Researcher: An arginine sits at the end of a loop in this target, directly beside another that begins a strand. The protein is a helix-turn-helix domain from Frankia, and the binder is a nanobody, numbered sequentially rather than by an antibody scheme.

Target: MADVDVVEAVPGDLVPRAAIPDRWPVITARMARRLTSERRIPSWTVGRRVFVSAGDVESWLAACRRPAA

Starting nanobody: QVQLVESGGGLVQAGDSLTLSCAASGRIDSSYAFGWFRQHPGKEREFVASIYWAIDYTYYADSVKGRFTISRDDVKNMVYLQMNSLKPEDTAVYYCAASNDDGSPSRAENYEYWGQGTQVTVSS

Computed backbone of the complex, before any changes:
Amino acid sequence: MADVDVVEAVPGDLVPRAAIPDRWPVITARMARRLTSERRIPSWTVGRRVFVSAGDVESWLAACRRPAA
Amino acid sequence: QVQLVESGGGLVQAGDSLTLSCAASGRIDSSYAFGWFRQHPGKEREFVASIYWAIDYTYYADSVKGRFTISRDDVKNMVYLQMNSLKPEDTAVYYCAASNDDGSPSRAENYEYWGQGTQVTVSS
Repeated sequence: MADVDVVEAVPGDLVPRAAIPDRWPVITARMARRLTSERRIPSWTVGRRVFVSAGDVESWLAACRRPAA
Repeated sequence: QVQLVESGGGLVQAGDSLTLSCAASGRIDSSYAFGWFRQHPGKEREFVASIYWAIDYTYYADSVKGRFTISRDDVKNMVYLQMNSLKPEDTAVYYCAASNDDGSPSRAENYEYWGQGTQVTVSS
């Protein structure tokens, strides 16, 4: 029987919040801070630094898409 | 309360490789990011590369992508810059910098601690 007591793993694709505008220029630094402070995407904090999963940023951007009629 | 000491600079020929080292000491924890910057004669410092201590995240200036590699040794508190395929335009004083602030890693003004620099000279 597989052990299901898995500690929630830190994602392997973490990106510093401060680097988000470099990787996704459509997201400003202000918006990146809002994404985490308003808990629109999960985040991890180490000291004063905030990190996010690149996959979660991509999913948030995908959710912003409005299909054409 | 962080001190940074660069080493490994020198005179090399175009096409050579060189590794710079940055020894970090003082109150360092996983919240720090480290960067390499360089200053050409008569110019402002320009970003070269950065590395985060808490995660495996690196970022490079376009002018050095594919030629330079930043790395770290958590046990020795060392940051390295492996420079391959050196060109005369890479001639500069190279500075190691550190910050525990949540600012962009590519901007010099976001770094609080700086080393004194090490000269790299690439002759043709």

Modeller: Every structure and binding outcome here is computed, and none is measured. Each round applies swaps to the nanobody and compares the result with the baseline, the best design so far. The starting design has no reliably predicted position on the target.

Researcher: What does Y52L/I55V/D101F do?

Modeller: It scores below the baseline. Two CDR2 side chains shrink, and a CDR3 acid becomes aromatic. Neither design docks convincingly, so contacts cannot explain the drop.

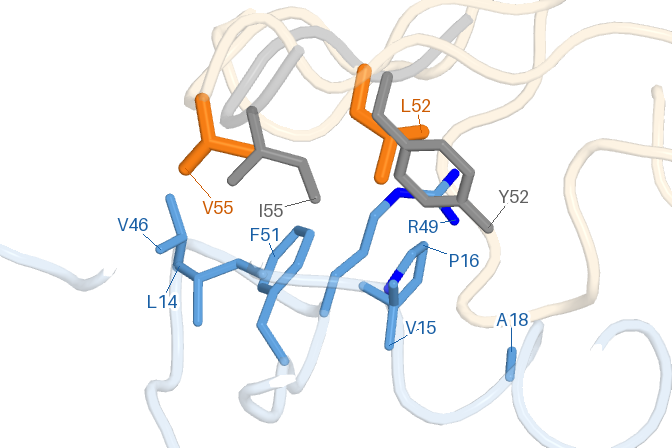
Y52L and I55V near target P16, R49 and F51, with old side chains gray, new ones orange and target residues blue. Throughout, dashed lines are the polar contacts of just the one model drawn; only those that persist from model to model count as bonds in the text.

Researcher: And Y52I/S99V?

Modeller: Predicted binding is about unchanged. Branched hydrophobic side chains in CDR2 and CDR3 leave the placement uncertain.

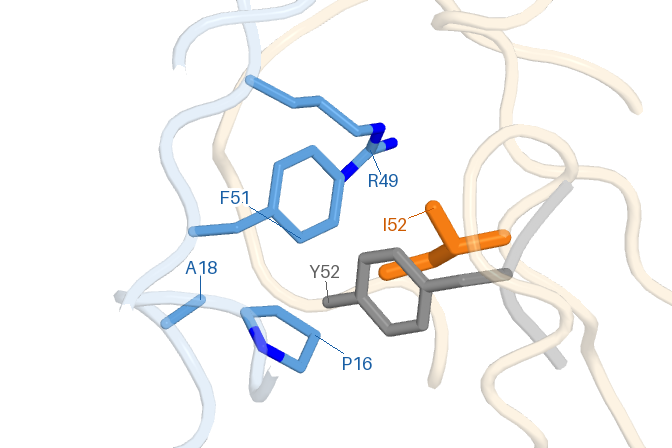
Y52I with target P16, A18, R49 and F51.

Researcher: What about Y59F alone?

Modeller: It scores level with the baseline. The CDR2 ring loses its hydroxyl, but there is no dependable interface against which to judge that.

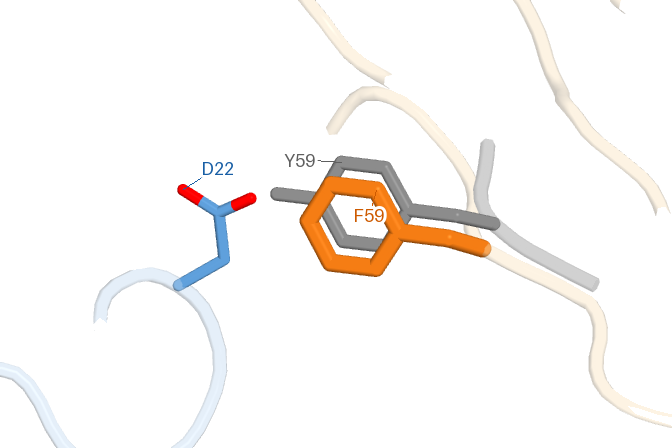
Y59F beside target D22.

Researcher: How does N100D fare?

Modeller: The prediction hardly moves. An amide in CDR3 becomes a similarly sized acid, and the nanobody still has no settled position.

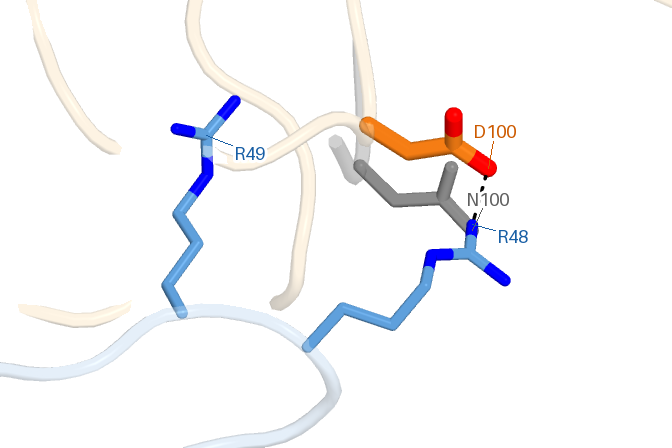
N100D with target R48 and R49.

Researcher: What comes of I55F/Y59M/N100S?

Modeller: It roughly ties with the baseline. CDR2 gains a ring at one position and loses one at another, while a CDR3 side chain shortens. No trustworthy contacts emerge.

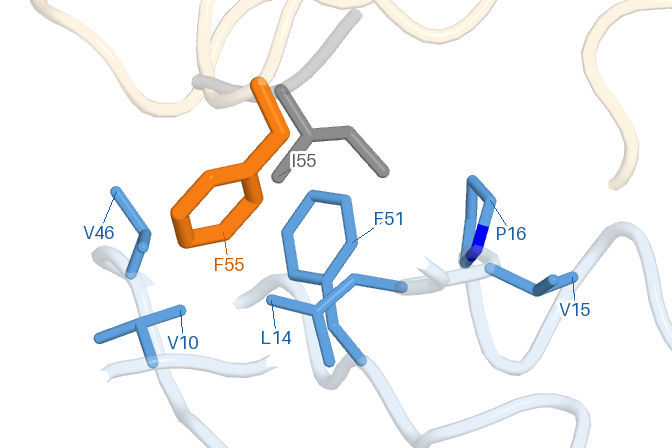
I55F among target L14, P16, V46 and F51.

Researcher: And Y57F/S106D?

Modeller: There is little predicted difference. Removing a CDR2 hydroxyl and adding a CDR3 charge leaves the docking unresolved.

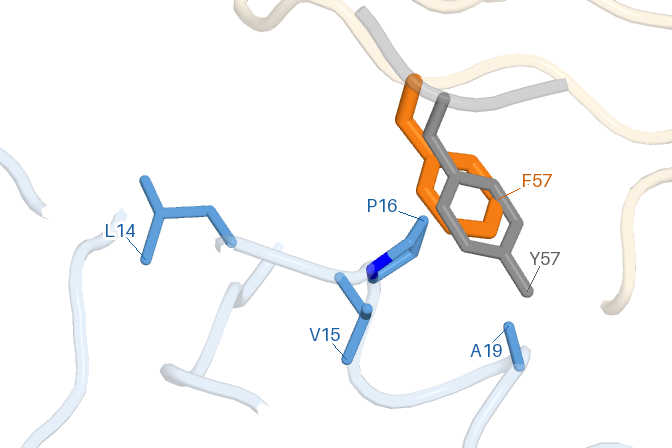
Y57F with target L14, V15, P16 and A19.

Researcher: What happens with A33Q/P105R?

Modeller: The pair is predicted to weaken binding. It enlarges a small CDR1 residue and replaces a rigid CDR3 proline with a flexible, positive side chain. Without a credible complex, the cause is unclear.

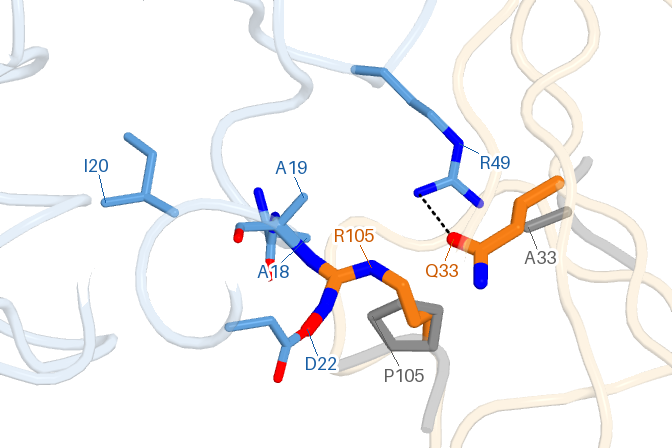
P105R and A33Q near target A18, A19, D22 and R49.

Researcher: How about D101W/G103E?

Modeller: It scores about the same as the baseline. CDR3 gains bulk and has a negative charge relocated, yet its placement remains doubtful.

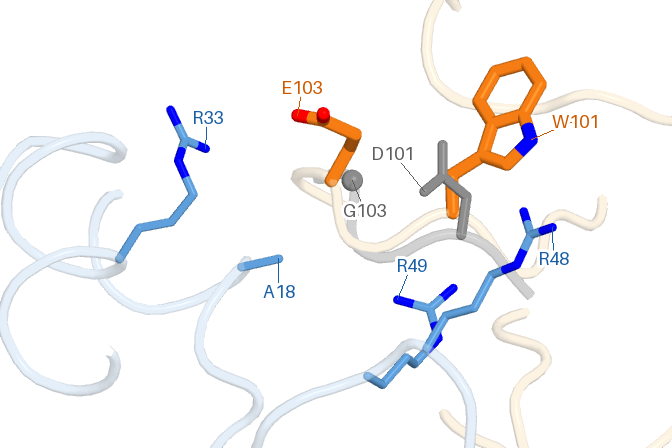
D101W and G103E with target R33, R48 and R49.

Researcher: What does S31N/D101G/G103S give?

Modeller: No appreciable change in predicted binding. CDR1 gains an amide, while CDR3 loses an acid and has its glycine shifted. The position is still undefined.

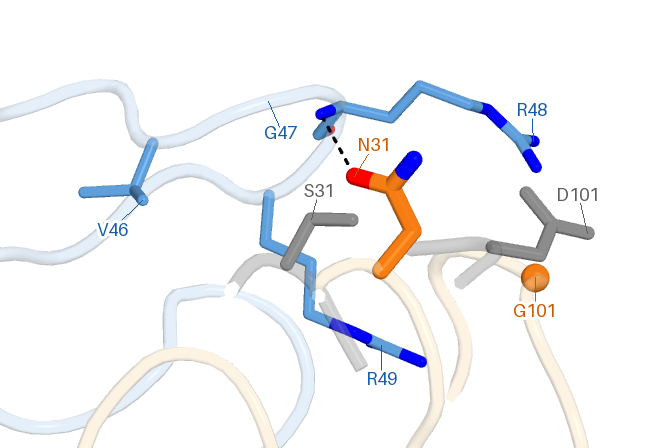
S31N and D101G beside target V46, G47, R48 and R49.

Researcher: And A33D/D102Y?

Modeller: That comes out even with the baseline. An acid enters CDR1 and a tyrosine replaces one in CDR3, with no reliable interface to interpret.

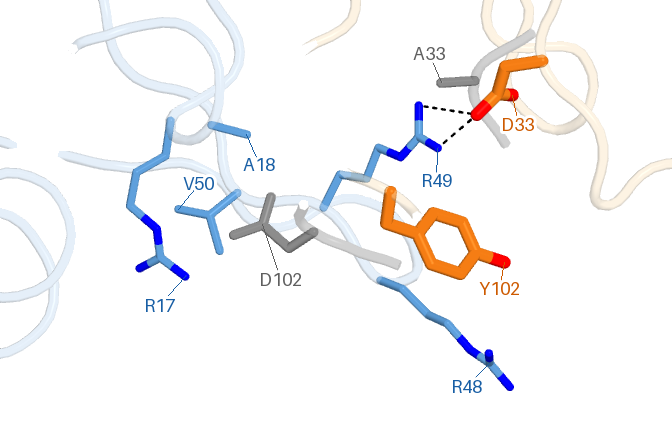
D102Y and A33D near target R17, A18 and R49.

Researcher: Where does Y32V/Y59F/D101E land?

Modeller: It scores alongside the baseline. A CDR1 ring and a CDR2 hydroxyl go, and a CDR3 acid lengthens, without settling the docking. The starting sequence remains the baseline.

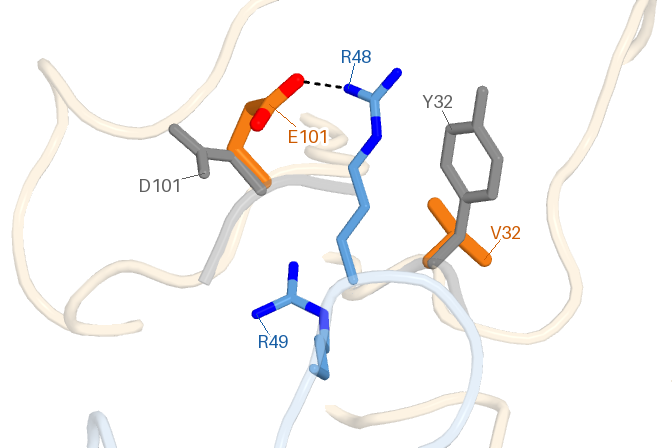
D101E and Y32V with target R48 and R49.

Researcher: What about S30L/S31N/S104V?

Modeller: This round is predicted to strengthen binding, and all three swaps carry forward. Where there was no dependable placement, there is now an interface to read. In CDR1, L30 rests against target V46. N31 lies along target R48 and hydrogen-bonds to its backbone, while its own backbone bonds to target R49. In CDR3, V104 meets target P21.

Leucine and valine plausibly cover these nonpolar spots better than serine, and an amide suits exposed backbone. No swap can take sole credit, though, and S31N made no evident difference with its earlier partners.

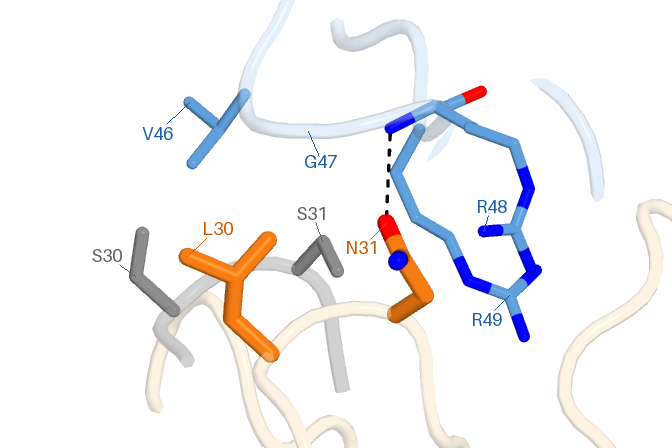
S31N and S30L beside target V46, G47, R48 and R49.

Researcher: What does Y59F/N100D do on that baseline?

Modeller: It scores above it and becomes the new baseline. Binder N100 made a backbone hydrogen bond to target R48, whereas D100 forms a salt bridge with that loop arginine. Binder Y59 touched target D22 and hydrogen-bonded to its backbone; F59 gives up the bond but keeps the packing. Elsewhere, binder I55 gains contact with target P16.

The charge pairing is a likely contributor, although the swaps are not separated here. Each was neutral alone in the starting design, which suggests that a swap's value can stay hidden until the rest of the nanobody is positioned.

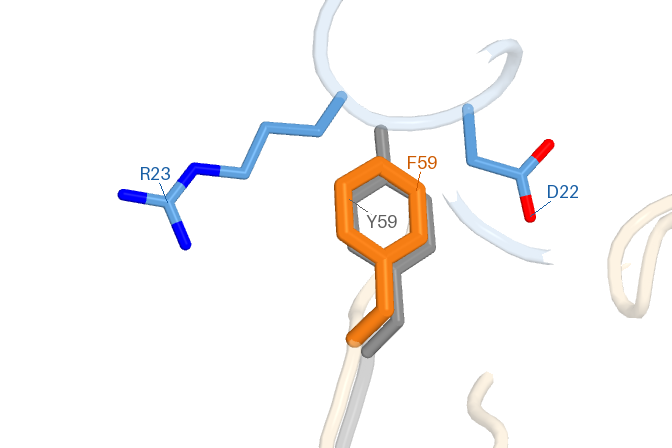
Y59F with target D22 and R23.

Researcher: How does L30I/N31L/Y57Q turn out?

Modeller: It is predicted to weaken binding sharply, and the defined docking disappears. In the baseline, L30 covers target V46, N31 bonds to the R48 and R49 stretch, and Y57 in CDR2 lies across target V15, P16 and A19. Isoleucine branches differently, leucine lacks asparagine's hydrogen-bonding amide, and glutamine offers no broad ring. Any of these could contribute, and none is kept.

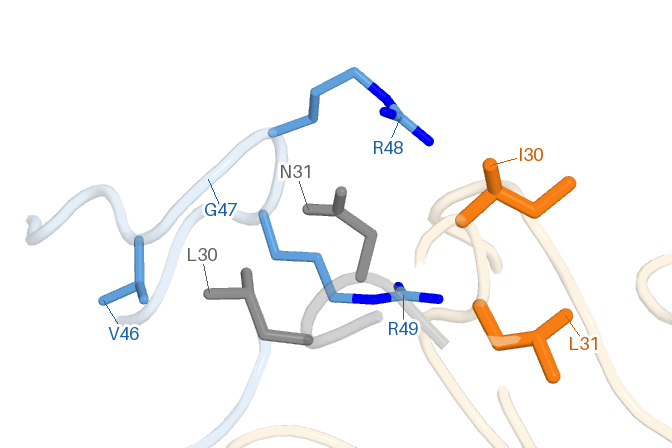
N31L and L30I near target V46, R48 and R49, with the variant laid onto the earlier design's pose.

Researcher: And Y57R by itself?

Modeller: It scores far below the baseline, again with no credible placement. This isolates position 57, where the tyrosine covers the nonpolar patch of target V15, P16 and A19. Arginine is long, flexible and charged, so it probably fits that patch poorly. Repulsion from the target's arginines is possible, but neutral glutamine also appears in a design that loses its docking, so the missing ring is the simpler inference. Y57 stays.

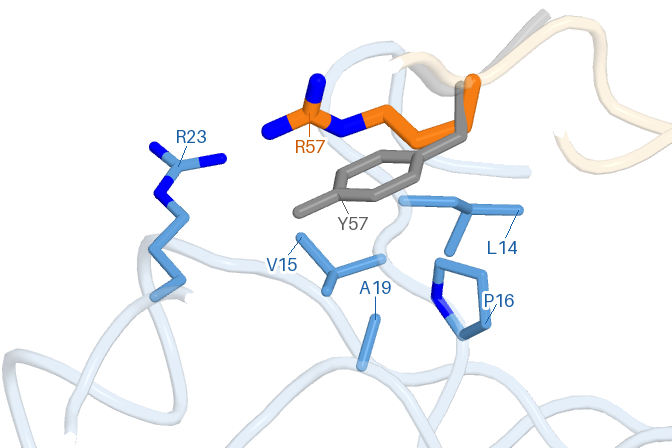
Y57R near target V15, P16, A19 and R23, with the variant laid onto the earlier design's pose.

Researcher: What is the result for A33V/I55V/V104S?

Modeller: A large predicted weakening of binding, so the baseline stands. Binder A33 only grazed target R49, and V33 contacts it more fully. But I55 spanned target L14, P16 and F51, while the shorter V55 reaches only F51. S104 trades valine's contact with target P21 for a hydrogen bond to D22.

Binder A54 picks up target V46, while the backbones of binder S99 and S106 lose their bonds to target R49 and D22, respectively. The new contacts apparently do not repay the lost hydrophobic cover and backbone bonds, though the blame cannot be divided among the swaps.

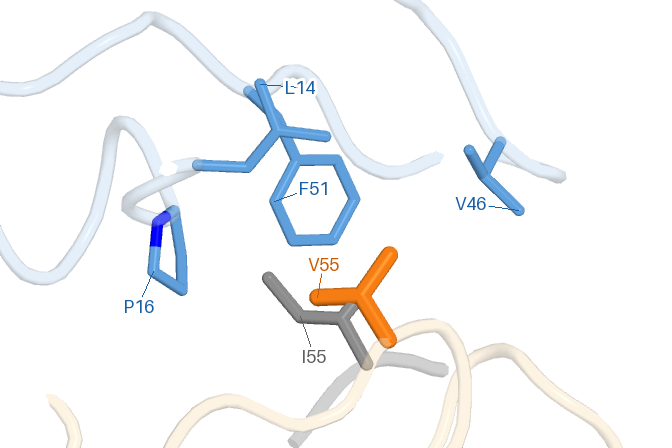
I55V with target L14, P16, V46 and F51.

Researcher: What about V104G alone?

Modeller: It scores below the baseline and is dropped. Valine sat against target P21, whereas glycine just brushes A18. Binder A54 again gains target V46, but I55 loses P16, and the backbone of binder S106 no longer bonds to D22. A change in CDR3 thus reaches as far as CDR2. Together with the serine variant, this suggests that a nonpolar side chain at 104 helps seat the loop.

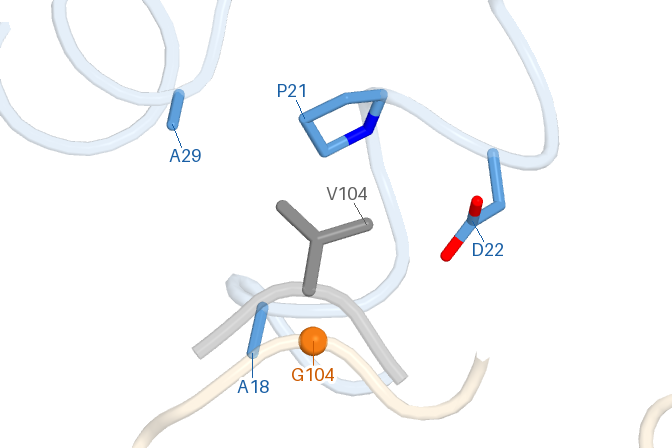
V104G with target A18, P21, D22 and A29.

Researcher: And Y52F?

Modeller: It is predicted to strengthen binding, and it is kept. Y52 in CDR2 lay against target P16 and R49; F52 retains both and adds A19. The only chemical difference is the hydroxyl, which had no evident hydrogen-bond partner on the target. Removing it may let the ring settle more closely onto this largely nonpolar surface. The earlier leucine and isoleucine variants came with other swaps and no reliable docking, so they cannot show whether a ring is essential.

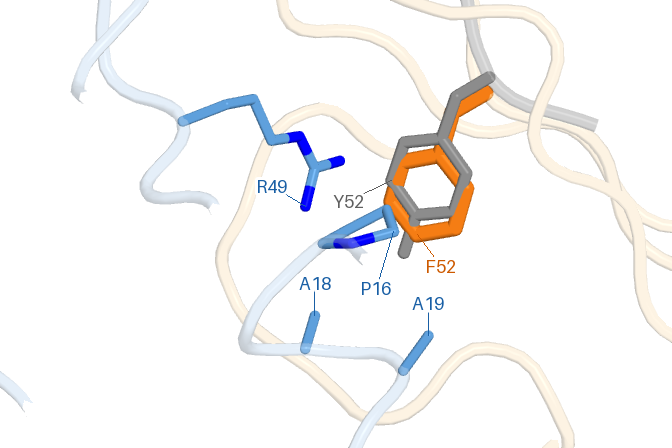
Y52F with target P16, A18, A19 and R49.

Researcher: Which design is best overall?

Modeller: The one carrying S30L/S31N/Y52F/Y59F/N100D/S104V. It scores far above the start, although its predicted interface is only moderately confident.

Final nanobody: QVQLVESGGGLVQAGDSLTLSCAASGRIDLNYAFGWFRQHPGKEREFVASIFWAIDYTFYADSVKGRFTISRDDVKNMVYLQMNSLKPEDTAVYYCAASDDDGVPSRAENYEYWGQGTQVTVSS

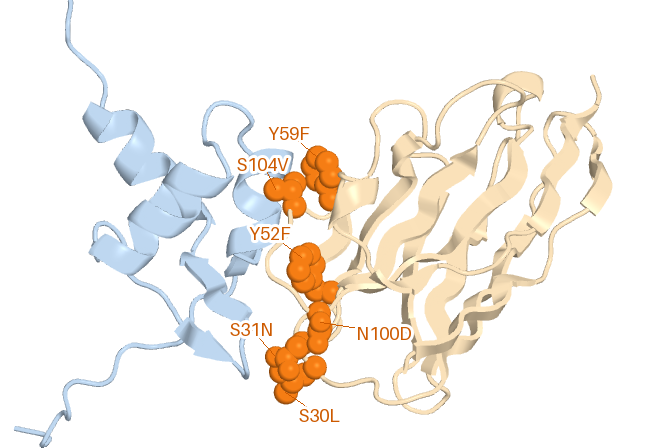
The whole final complex, with the target pale blue, the binder pale orange and side chains that differ from the start as orange spheres.

Researcher: What does this target want from a binder?

Modeller: The predictions favor hydrophobic cover around target P16, with phenylalanine at binder position 52, isoleucine at 55 and tyrosine at 57. Smaller nonpolar contacts extend it: binder L30 on target V46, V104 on P21, and P105 on A18 and A19.

They also favor acids facing the arginines, with binder D100 pairing with target R48, and D102 with R17 and R33. Binder N31 bonds to the backbone of target R48, and the backbones of N31 and D101 bond to R49. At target D22, binder F59 supplies packing and S106 supplies hydrogen bonds. Several of these roles rest on modelled contacts alone.

The single-swap evidence is clearest at 52, 57 and 104: prefer the ring without a hydroxyl at 52, avoid arginine in place of the ring at 57, and avoid stripping the side chain from 104. More tentatively, the predictions argue against shortening I55 or giving up the amide of N31.